Our starting design was an antibody Fv modelled against a bacterial protein annotated as a transcriptional coactivator p15 (PC4) C-terminal domain-containing protein. It sat across the target's strands and the loops joining them, with the heavy chain (HC) supplying most of the contacts and the light chain (LC) gathered around one turn. Nothing here was measured: the structures, and every verdict on whether a swap strengthened, weakened or maintained binding, came from computation.

The target sequence was: MSESIDDLTVEYEENGQVILKELGKIVLSKGAWTTILFRYQEWKPQTSSYGPDKYVIRRYKKVGGEYRQQSKFTISSADQARKIVDALQTWIGEAGQEK

The starting design was: VH: EVQLVQSGAEVKKPGASVKVSCKASGYNFEDYIIHWVRQAPGQGLEWIGGILLISDSTYYRRKFQGRVTMTADTSTSTVYMELSSLRSEDTAVYYCARFPHHNGRIKDNNDYWGQGTLVTVSS VL: DVQVTQSPSSLSASVGDRVTITCRSSQSARKKKGKYYLSWYLHKPGKAPQLLIYDASTRYSGVPDRFSGSGSGTDFTLTISSLQPEDFATYYCLQLVPMLNTFGQGTKVEIK

Computed backbone of the complex, before any changes:
């Protein structure tokens, strides 16, 4: 049961193995919606190791005293994350300039 | 309460595909793994694979790699397992399940299974 | 891939008998904090599998005391101390290699 923002996680363990290892959690916004950016790695059973960093943005709404996920967006690699960051930084810079 | 409710029985010809659904209720759908297990007539239980809904990652037993696809529809809290290039030996009851797990704070020792979906592959 | 072999493949027994089923794996079961990650299931036709034992030796909620699990490493045992009429079923061990879970081939327990 996830009654507080502190309880929200992407970490998942089954049978003594952390299958999805949470490496970071940043609350981006609170209010009518709670938006959280997670950094994580997935267990790769064939190599008995964790894969590269992945990221997911998850949006939650508090319903009946519990946070329920309403939507998510997965960023599958650092390269995809960099493209998003570069694009947003470009547009933020343009907003300060007349075109 | 947690429930996993599966779609009804299917009859398919060899070479076709089948898509079995598993509708989850009573918990936060995208926080868990849903596993798929089958039993062919006169055979034992066989784990097929699973989908980790947190990240939409899929894990398939090697023998099914390339023939199985697991997907999810968040708006309906439903997981799908699609098996392609069907053969007569794919005739089985297919189950979805949620196994005991731990999310770093909360341990859940409960085991939940769908009611099973009979898939018959025949000419 | 992990190979999991149960013994025997089938057995006949009477109500009241002590039944022992073994599970042997090609790979040592994962261990954490003294717990081996191996489960035992009961399966009857027309019903979903039912969890009996998890962590090799811990009874699932609602499972009668007559069921017990033991073992370590590659070798595990399910014991039914006094067989009841509802216990005639097929039993499976499940070795929990994360995201490569492997069932044994099953042990059918029949009325003698």
């Amino acid at each position: 049961m996830s009654e507080s923002i502190d309880d929200l996680t992407v970490e998942y363990e089954e049978n003594g193995q952390v299958i999805l290892k949470e490496l970071g959690k940043i609350v981006l916004s609170k209010g009518a919606w709670t938006t959280i950016l997670f950094r994580y790695q997935e267990w790769k059973p064939q190599t008995s190791s964790y894969g590269p960093d992945k990221y997911v943005i998850r949006r939650y709404k508090k319903v009946g005293g519990e946070y329920r996920q309403q939507s998510k967006f997965t960023i599958s690699s650092a390269d995809q994350a960099r493209k998003i960051v570069d694009a947003l930084q470009t547009w933020i810079g343009e907003a300060g300039q007349e075109k | 309460e947690v429930q996993l409710v599966q779609s009804g029985a299917e009859v398919k010809k060899p070479g076709a595909s089948v898509k079995v659904s598993c509708k989850a209720s009573g918990y936060n759908f995208e926080d868990y793994i849903i596993h798929w297990v089958r039993q062919a007539p006169g055979q034992g239980l066989e784990w097929i694979g699973g989908i980790l809904l947190i990240s939409d990652s899929t894990y398939y037993r090697r023998k099914f790699q390339g023939r199985v696809t697991m997907t999810a529809d968040t708006s309906t809290s439903t997981v799908y397992m699609e098996l392609s290039s069907l053969r007569s030996e794919d005739t089985a009851v297919y189950y979805c399940a949620r196994f005991p797990h731990h999310n770093g704070r909360i341990k859940d020792n409960n085991d939940y299974w769908g009611q099973g979906t009979l898939v018959t592959v025949s000419s | 891939d992990v190979q999991v072999t149960q013994s025997p493949s089938s057995l006949s027994a009477s109500v009241g008998d002590r039944v022992t089923i073994t599970c042997r794996s090609s790979q040592s079961a994962r261990k954490k904090k003294g717990k081996y990650y191996l489960s035992w299931y009961l399966h009857k036709p027309g019903k979903a599998p039912q969890l009996l034992i998890y962590d090799a030796s811990t009874r699932y909620s609602g499972v009668p005391d007559r069921f017990s699990g033991s073992g370590s490493g590659t070798d595990f045992t399910l014991t039914i101390s006094s067989l009841q009429p509802e216990d005639f079923a097929t039993y499976y061990c499940l070795q929990l290699v994360p995201m490569l879970n492997t069932f044994g081939q099953g042990t059918k327990v029949e009325i003698k």

Numbering runs sequentially along each chain rather than by an antibody scheme. Binder residues carry HC or LC, and residues without a prefix belong to the target.

Let's walk across that interface. HC I33, HC L52, HC I54 and HC H101 surrounded Y12, while HC H35 hydrogen-bonded to E14. The acidic HC E30, HC D31 and HC D56 faced a basic patch formed by R58 and K72. HC Y59 reached W43 and P45, and HC R105 paired with D7. The light chain lay mainly along the stretch from E13 to I19. Each design was built on the best one so far, which I'll call the parent sequence, and compared with it.

We begin with LC Y37F, which left predicted affinity about where it was. Phenylalanine rested against N15 and G16 just as tyrosine had, so the hydroxyl appeared dispensable in this setting.

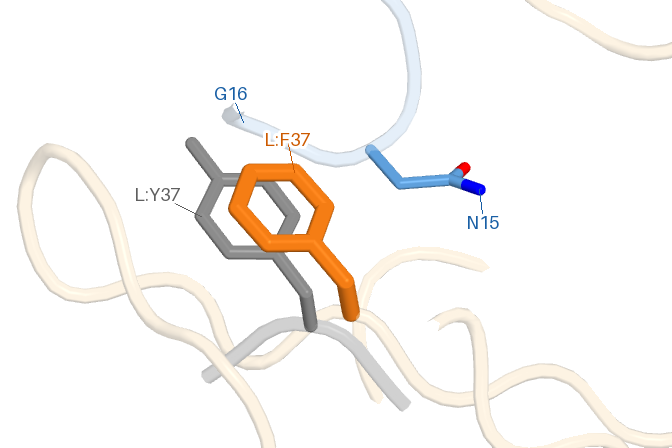
LC Y37F beside N15 and G16, with the old side chain in gray, the new one in orange and target residues in blue. Dashes in these pictures mark polar contacts in a single prediction; only those that persist from model to model count as bonds in the text.

HC I33D performed much like the parent sequence in silico. The backbone hydrogen bond to Y12 survived, but the packing against it went, and the new carboxylate sat near the like-charged E14. That looked unfavorable, though gains elsewhere, including HC L52 reaching I19, may have compensated.

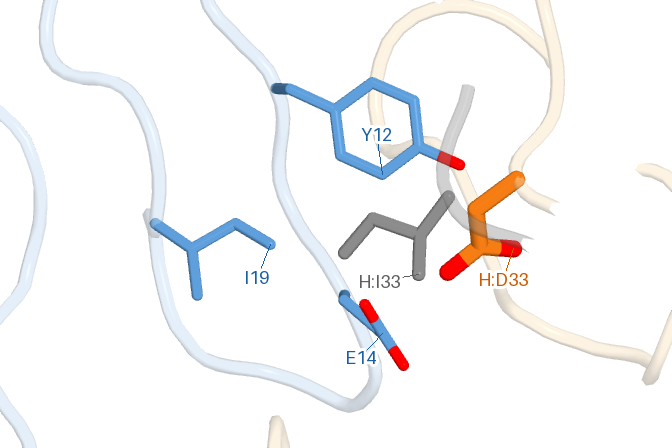
HC I33D with Y12, E14 and I19.

A double swap, HC G104R with LC Y37Q, was predicted to bind about as well as its parent. Where glycine had only grazed E11, arginine hydrogen-bonded to T9 and formed a salt bridge with E22. Meanwhile, glutamine gave up most of the ring's contact with N15 and G16, and HC R105 lost its bridge to D7. Gains and losses may have cancelled.

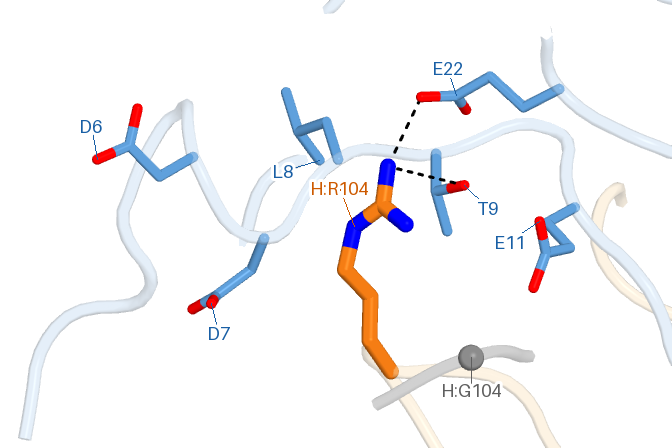
HC G104R among target residues including T9, E11 and E22.

HC H35N together with HC Y59P was predicted to impair binding. Histidine had bonded to E14, and tyrosine had bonded to the W43 backbone while leaning on P45. The new design could not be placed reliably on the target. Proline removes the aromatic ring and constrains the backbone, making it a plausible culprit, but neither swap was tried alone.

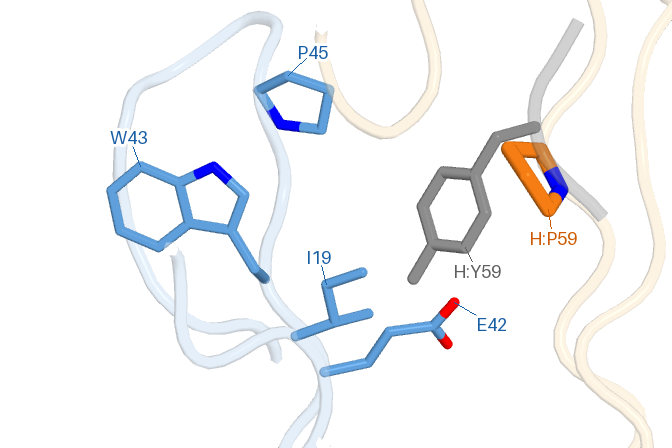
HC Y59P with I19, E42, W43 and P45.

With HC I54L, predicted affinity held steady. Leucine kept the contacts with Y12 and L20 and let go of V10, suggesting that this hydrophobic patch could accommodate either branching pattern.

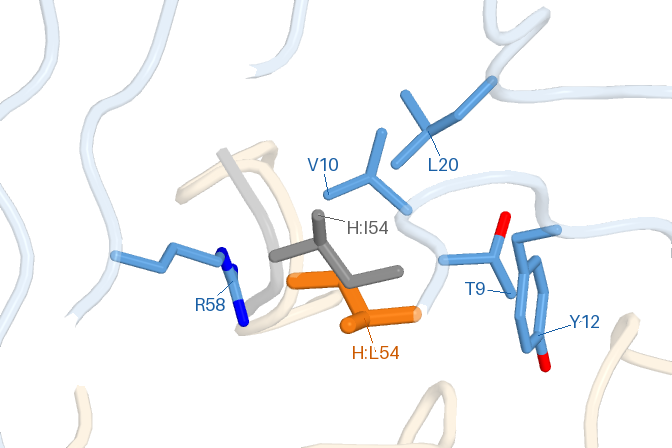
HC I54L near V10, Y12 and L20.

When HC D56G was combined with HC Y59P, predicted affinity fell sharply. The swaps removed a salt bridge to K72 along with the tyrosine that had met W43 and P45, and no dependable arrangement of the complex emerged. Both proline designs had now done poorly, although losing the aspartate could also have mattered here.

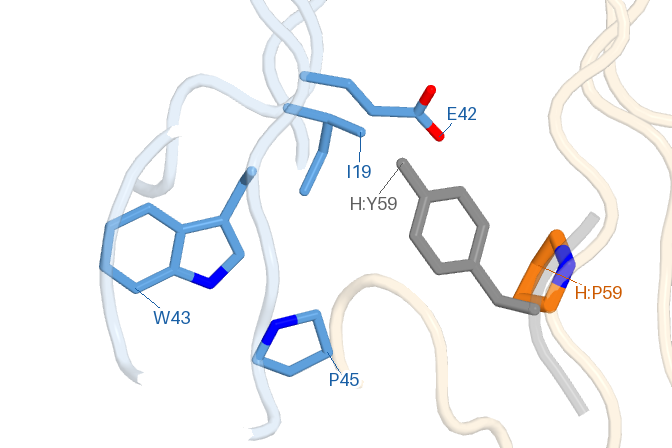
HC Y59P shown against I19, E42, W43 and P45.

HC E30Y made no appreciable difference to predicted binding. Glutamate had engaged R58, Q69 and K72, whereas tyrosine merely brushed Q69. A new backbone hydrogen bond from HC I54 to K72 may have helped offset that loss. A residue with many contacts can evidently still be replaceable.

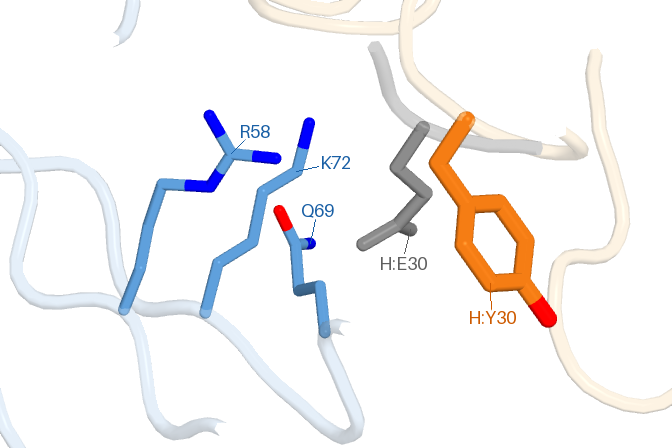
HC E30Y with R58, Q69 and K72.

At the same position, HC E30D also came out level in silico. The shorter acid retained the K72 salt bridge and still touched Q69, but dropped the hydrogen bonds to R58 and Q69. As with tyrosine, those bonds seemed optional.

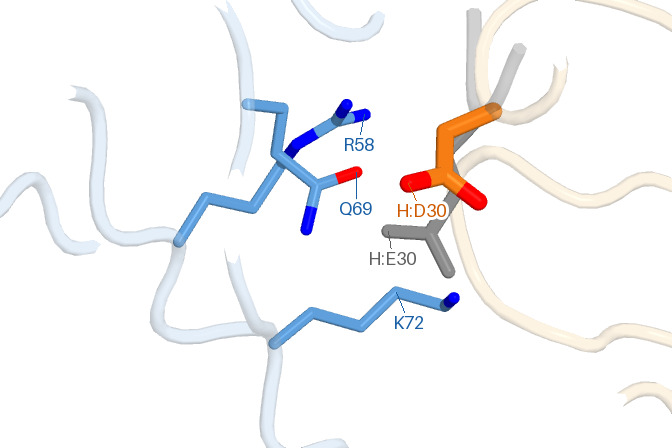
HC E30D with R58, Q69 and K72.

The design carrying HC D56L was predicted to bind more weakly. Aspartate had paired with K72, and leucine, although similar in shape, has no charge to offer a lysine. The modelled placement was too uncertain to read new contacts from, but this single swap did show that the position was sensitive in its own right.

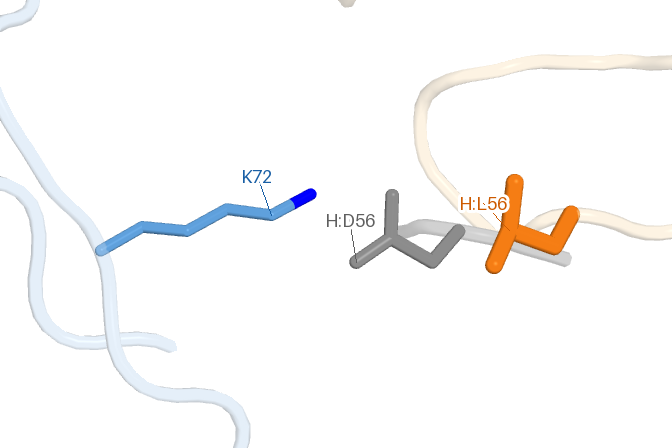
HC D56L beside K72.

HC D31G preserved predicted affinity. The salt bridge to R58 disappeared, leaving glycine in only glancing contact with Y12. Set beside the result at HC D56, this suggested that the acids facing the basic patch were of unequal value.

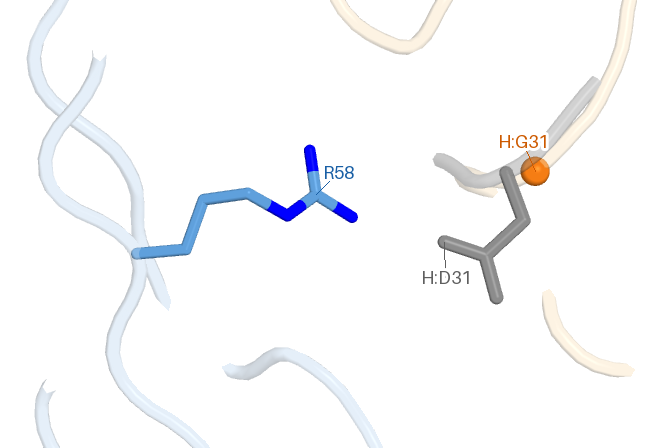
HC D31G beside R58.

Over on the light chain, LC R30H roughly matched the parent sequence in silico. Arginine had hydrogen-bonded to Q17 and the G16 backbone, while the shorter histidine only skimmed that turn. Such polar bonds may bring little net benefit when water can take their place.

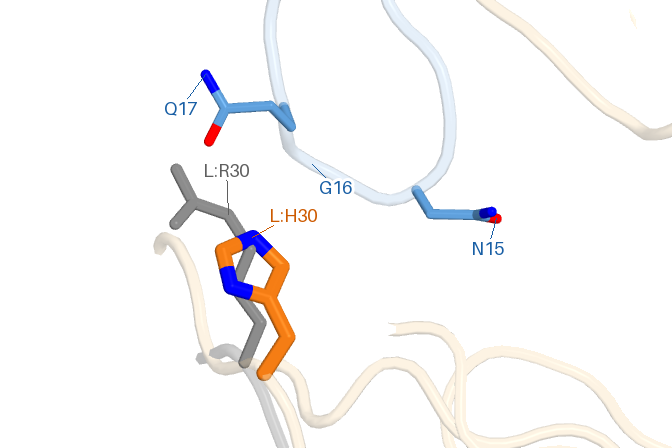
LC R30H with N15, G16 and Q17.

Pairing HC N28G with HC D31K left computed binding essentially unchanged. Glycine lost the asparagine's faint contact with Y67 and R68, and lysine traded the R58 salt bridge for a light touch on Y12. Neighboring bonds shifted in both directions, with HC H101 gaining one to Y12 and HC I33 losing one. Even a charge reversal at HC D31 was tolerated in this combination.

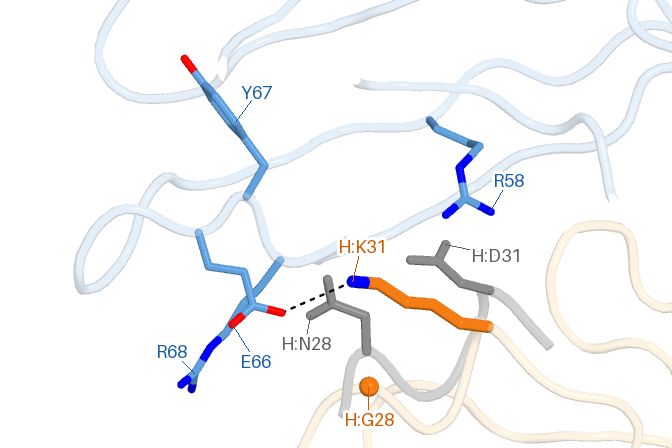
HC D31K and HC N28G with R58, E66, Y67 and R68.

HC D56I plus LC P98T underperformed in silico. The original residues had bridged to K72 and rested on Q17, respectively, and the variant gave no trustworthy bound structure. I can't separate the two swaps, but every design that removed HC D56 had fared worse, consistent with a need for that acid.

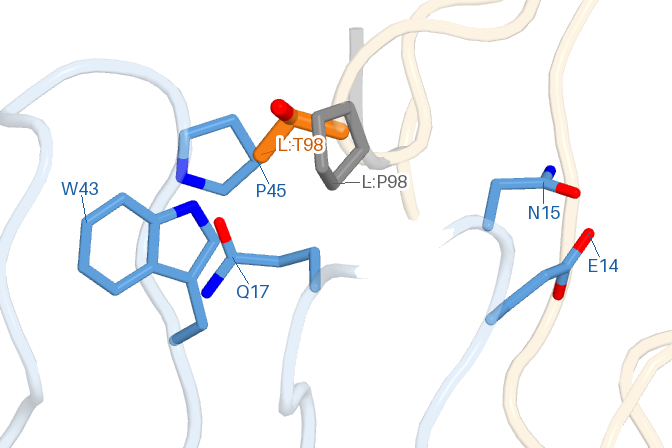
LC P98T among target residues including N15, Q17 and P45.

For HC R105K with LC Y37F, predicted affinity hardly moved. Lysine maintained the D7 salt bridge without arginine's bond to the D6 backbone, and phenylalanine again covered N15 and G16. Each swap conserved the main chemistry of its site. The starting design remained the parent sequence.

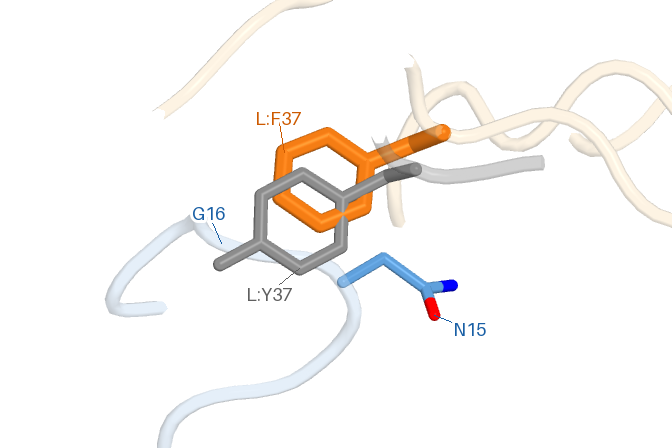
LC Y37F with N15 and G16.

HC L52I was predicted to improve binding. Leucine had lain against Y12 and L20, whereas isoleucine settled against I19 and L20. Moving the branch closer to the backbone may have suited this hydrophobic surface. Hydrogen bonds also appeared from HC N28 to R68 and from the HC I54 backbone to R58, while HC R105 lost its bond to D6. This design became the parent sequence.

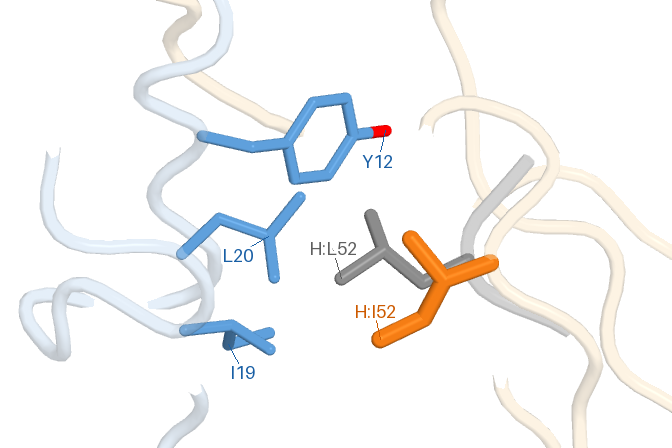
HC L52I with Y12, I19 and L20.

On that background, HC R105K was neutral in silico. Arginine was by now only fleetingly in contact with E3 and D7, and lysine made a hydrogen bond to the D7 backbone. Either basic residue seemed acceptable beside this acidic stretch, and the swap was not carried forward.

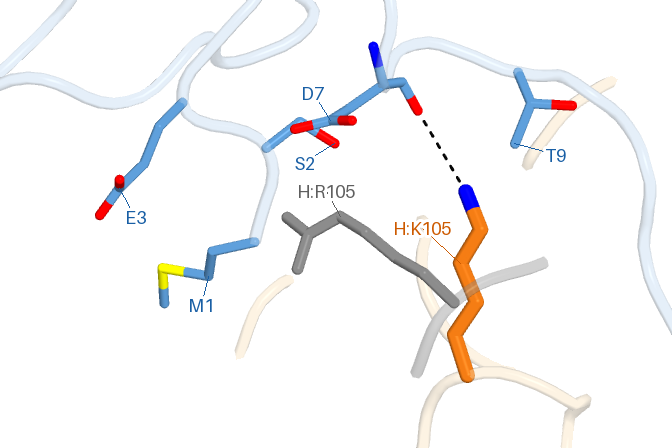
HC R105K near M1, E3 and D7.

With LC N101Y, predicted affinity rose. Asparagine had made no consistent contact with the target, but tyrosine reached E14, lying against it and forming a hydrogen bond. The likely explanation is that the larger side chain filled unused space while offering a donor to the glutamate. The gain came despite HC N28 losing its bond to R68 and LC L96 parting from N15. This swap joined HC L52I in the parent sequence.

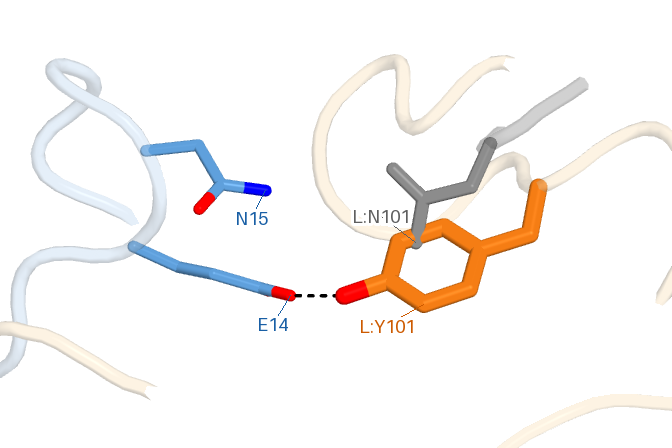
LC N101Y with E14 and N15.

The design combining HC I52V and LC Y37F was predicted to bind more tightly than that parent, and both swaps were kept. Valine touched Y12, I19 and L20, as isoleucine did in this parent. Phenylalanine stayed against N15 but gave up the hydrogen bonds tyrosine had been making to the N15 and G16 backbone. Those local contacts don't explain the gain. Elsewhere, HC I33 and the LC M99 backbone engaged E14, and the HC D31 backbone bonded to Y12, while HC I54 withdrew from Y12 and L20. The interface may have resettled more favorably, but neither swap can take the credit alone.

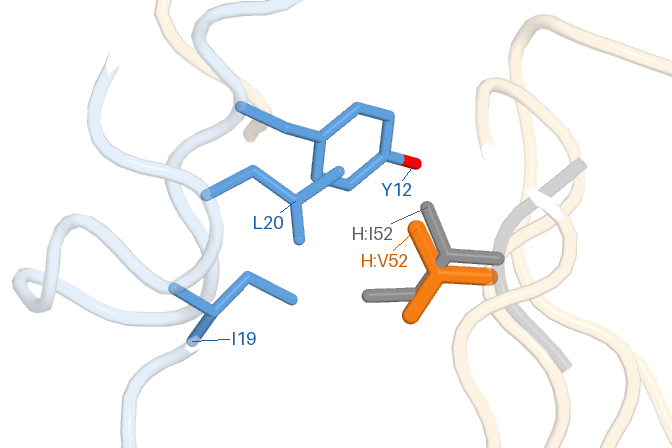
HC I52V with Y12, I19 and L20.

That was the best design overall, and it outperformed the start by a wide margin in silico. Its net changes were HC L52V, LC Y37F and LC N101Y, and its interface was predicted with confidence.

Its sequence was: VH: EVQLVQSGAEVKKPGASVKVSCKASGYNFEDYIIHWVRQAPGQGLEWIGGIVLISDSTYYRRKFQGRVTMTADTSTSTVYMELSSLRSEDTAVYYCARFPHHNGRIKDNNDYWGQGTLVTVSS VL: DVQVTQSPSSLSASVGDRVTITCRSSQSARKKKGKYFLSWYLHKPGKAPQLLIYDASTRYSGVPDRFSGSGSGTDFTLTISSLQPEDFATYYCLQLVPMLYTFGQGTKVEIK

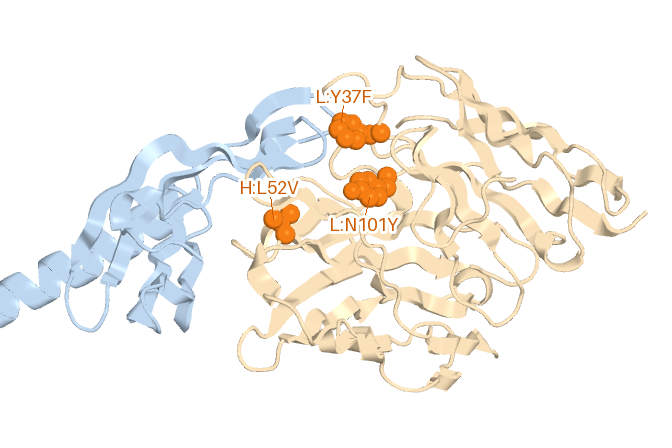
The whole final complex, with the target in pale blue, the binder in pale orange and the side chains that differ from the start as orange spheres.

So what did this target want from a binder? The predictions favored a compact, beta-branched hydrophobic residue at HC position 52, against Y12, I19 and L20. Isoleucine beat leucine on its own, and valine did better still when accompanied by LC F37, whose ring lay on N15. They also favored tyrosine at LC position 101, long enough to reach E14 and able to hydrogen-bond to it. Around that center, they supported keeping aspartate at HC position 56, opposite K72. More tentatively, since these were only changed in pairs, they supported keeping HC Y59 by W43 and P45, along with HC H35 and LC P98.

The things to avoid were an uncharged replacement for HC D56 and, probably, proline at HC position 59. The swaps tried at HC positions 30, 31, 33, 54 and 105, and at LC position 30, made little difference, even when they removed salt bridges or hydrogen bonds. The predictions rewarded a binder that kept its acid on K72, fitted the hydrophobic patch closely and reached out to E14.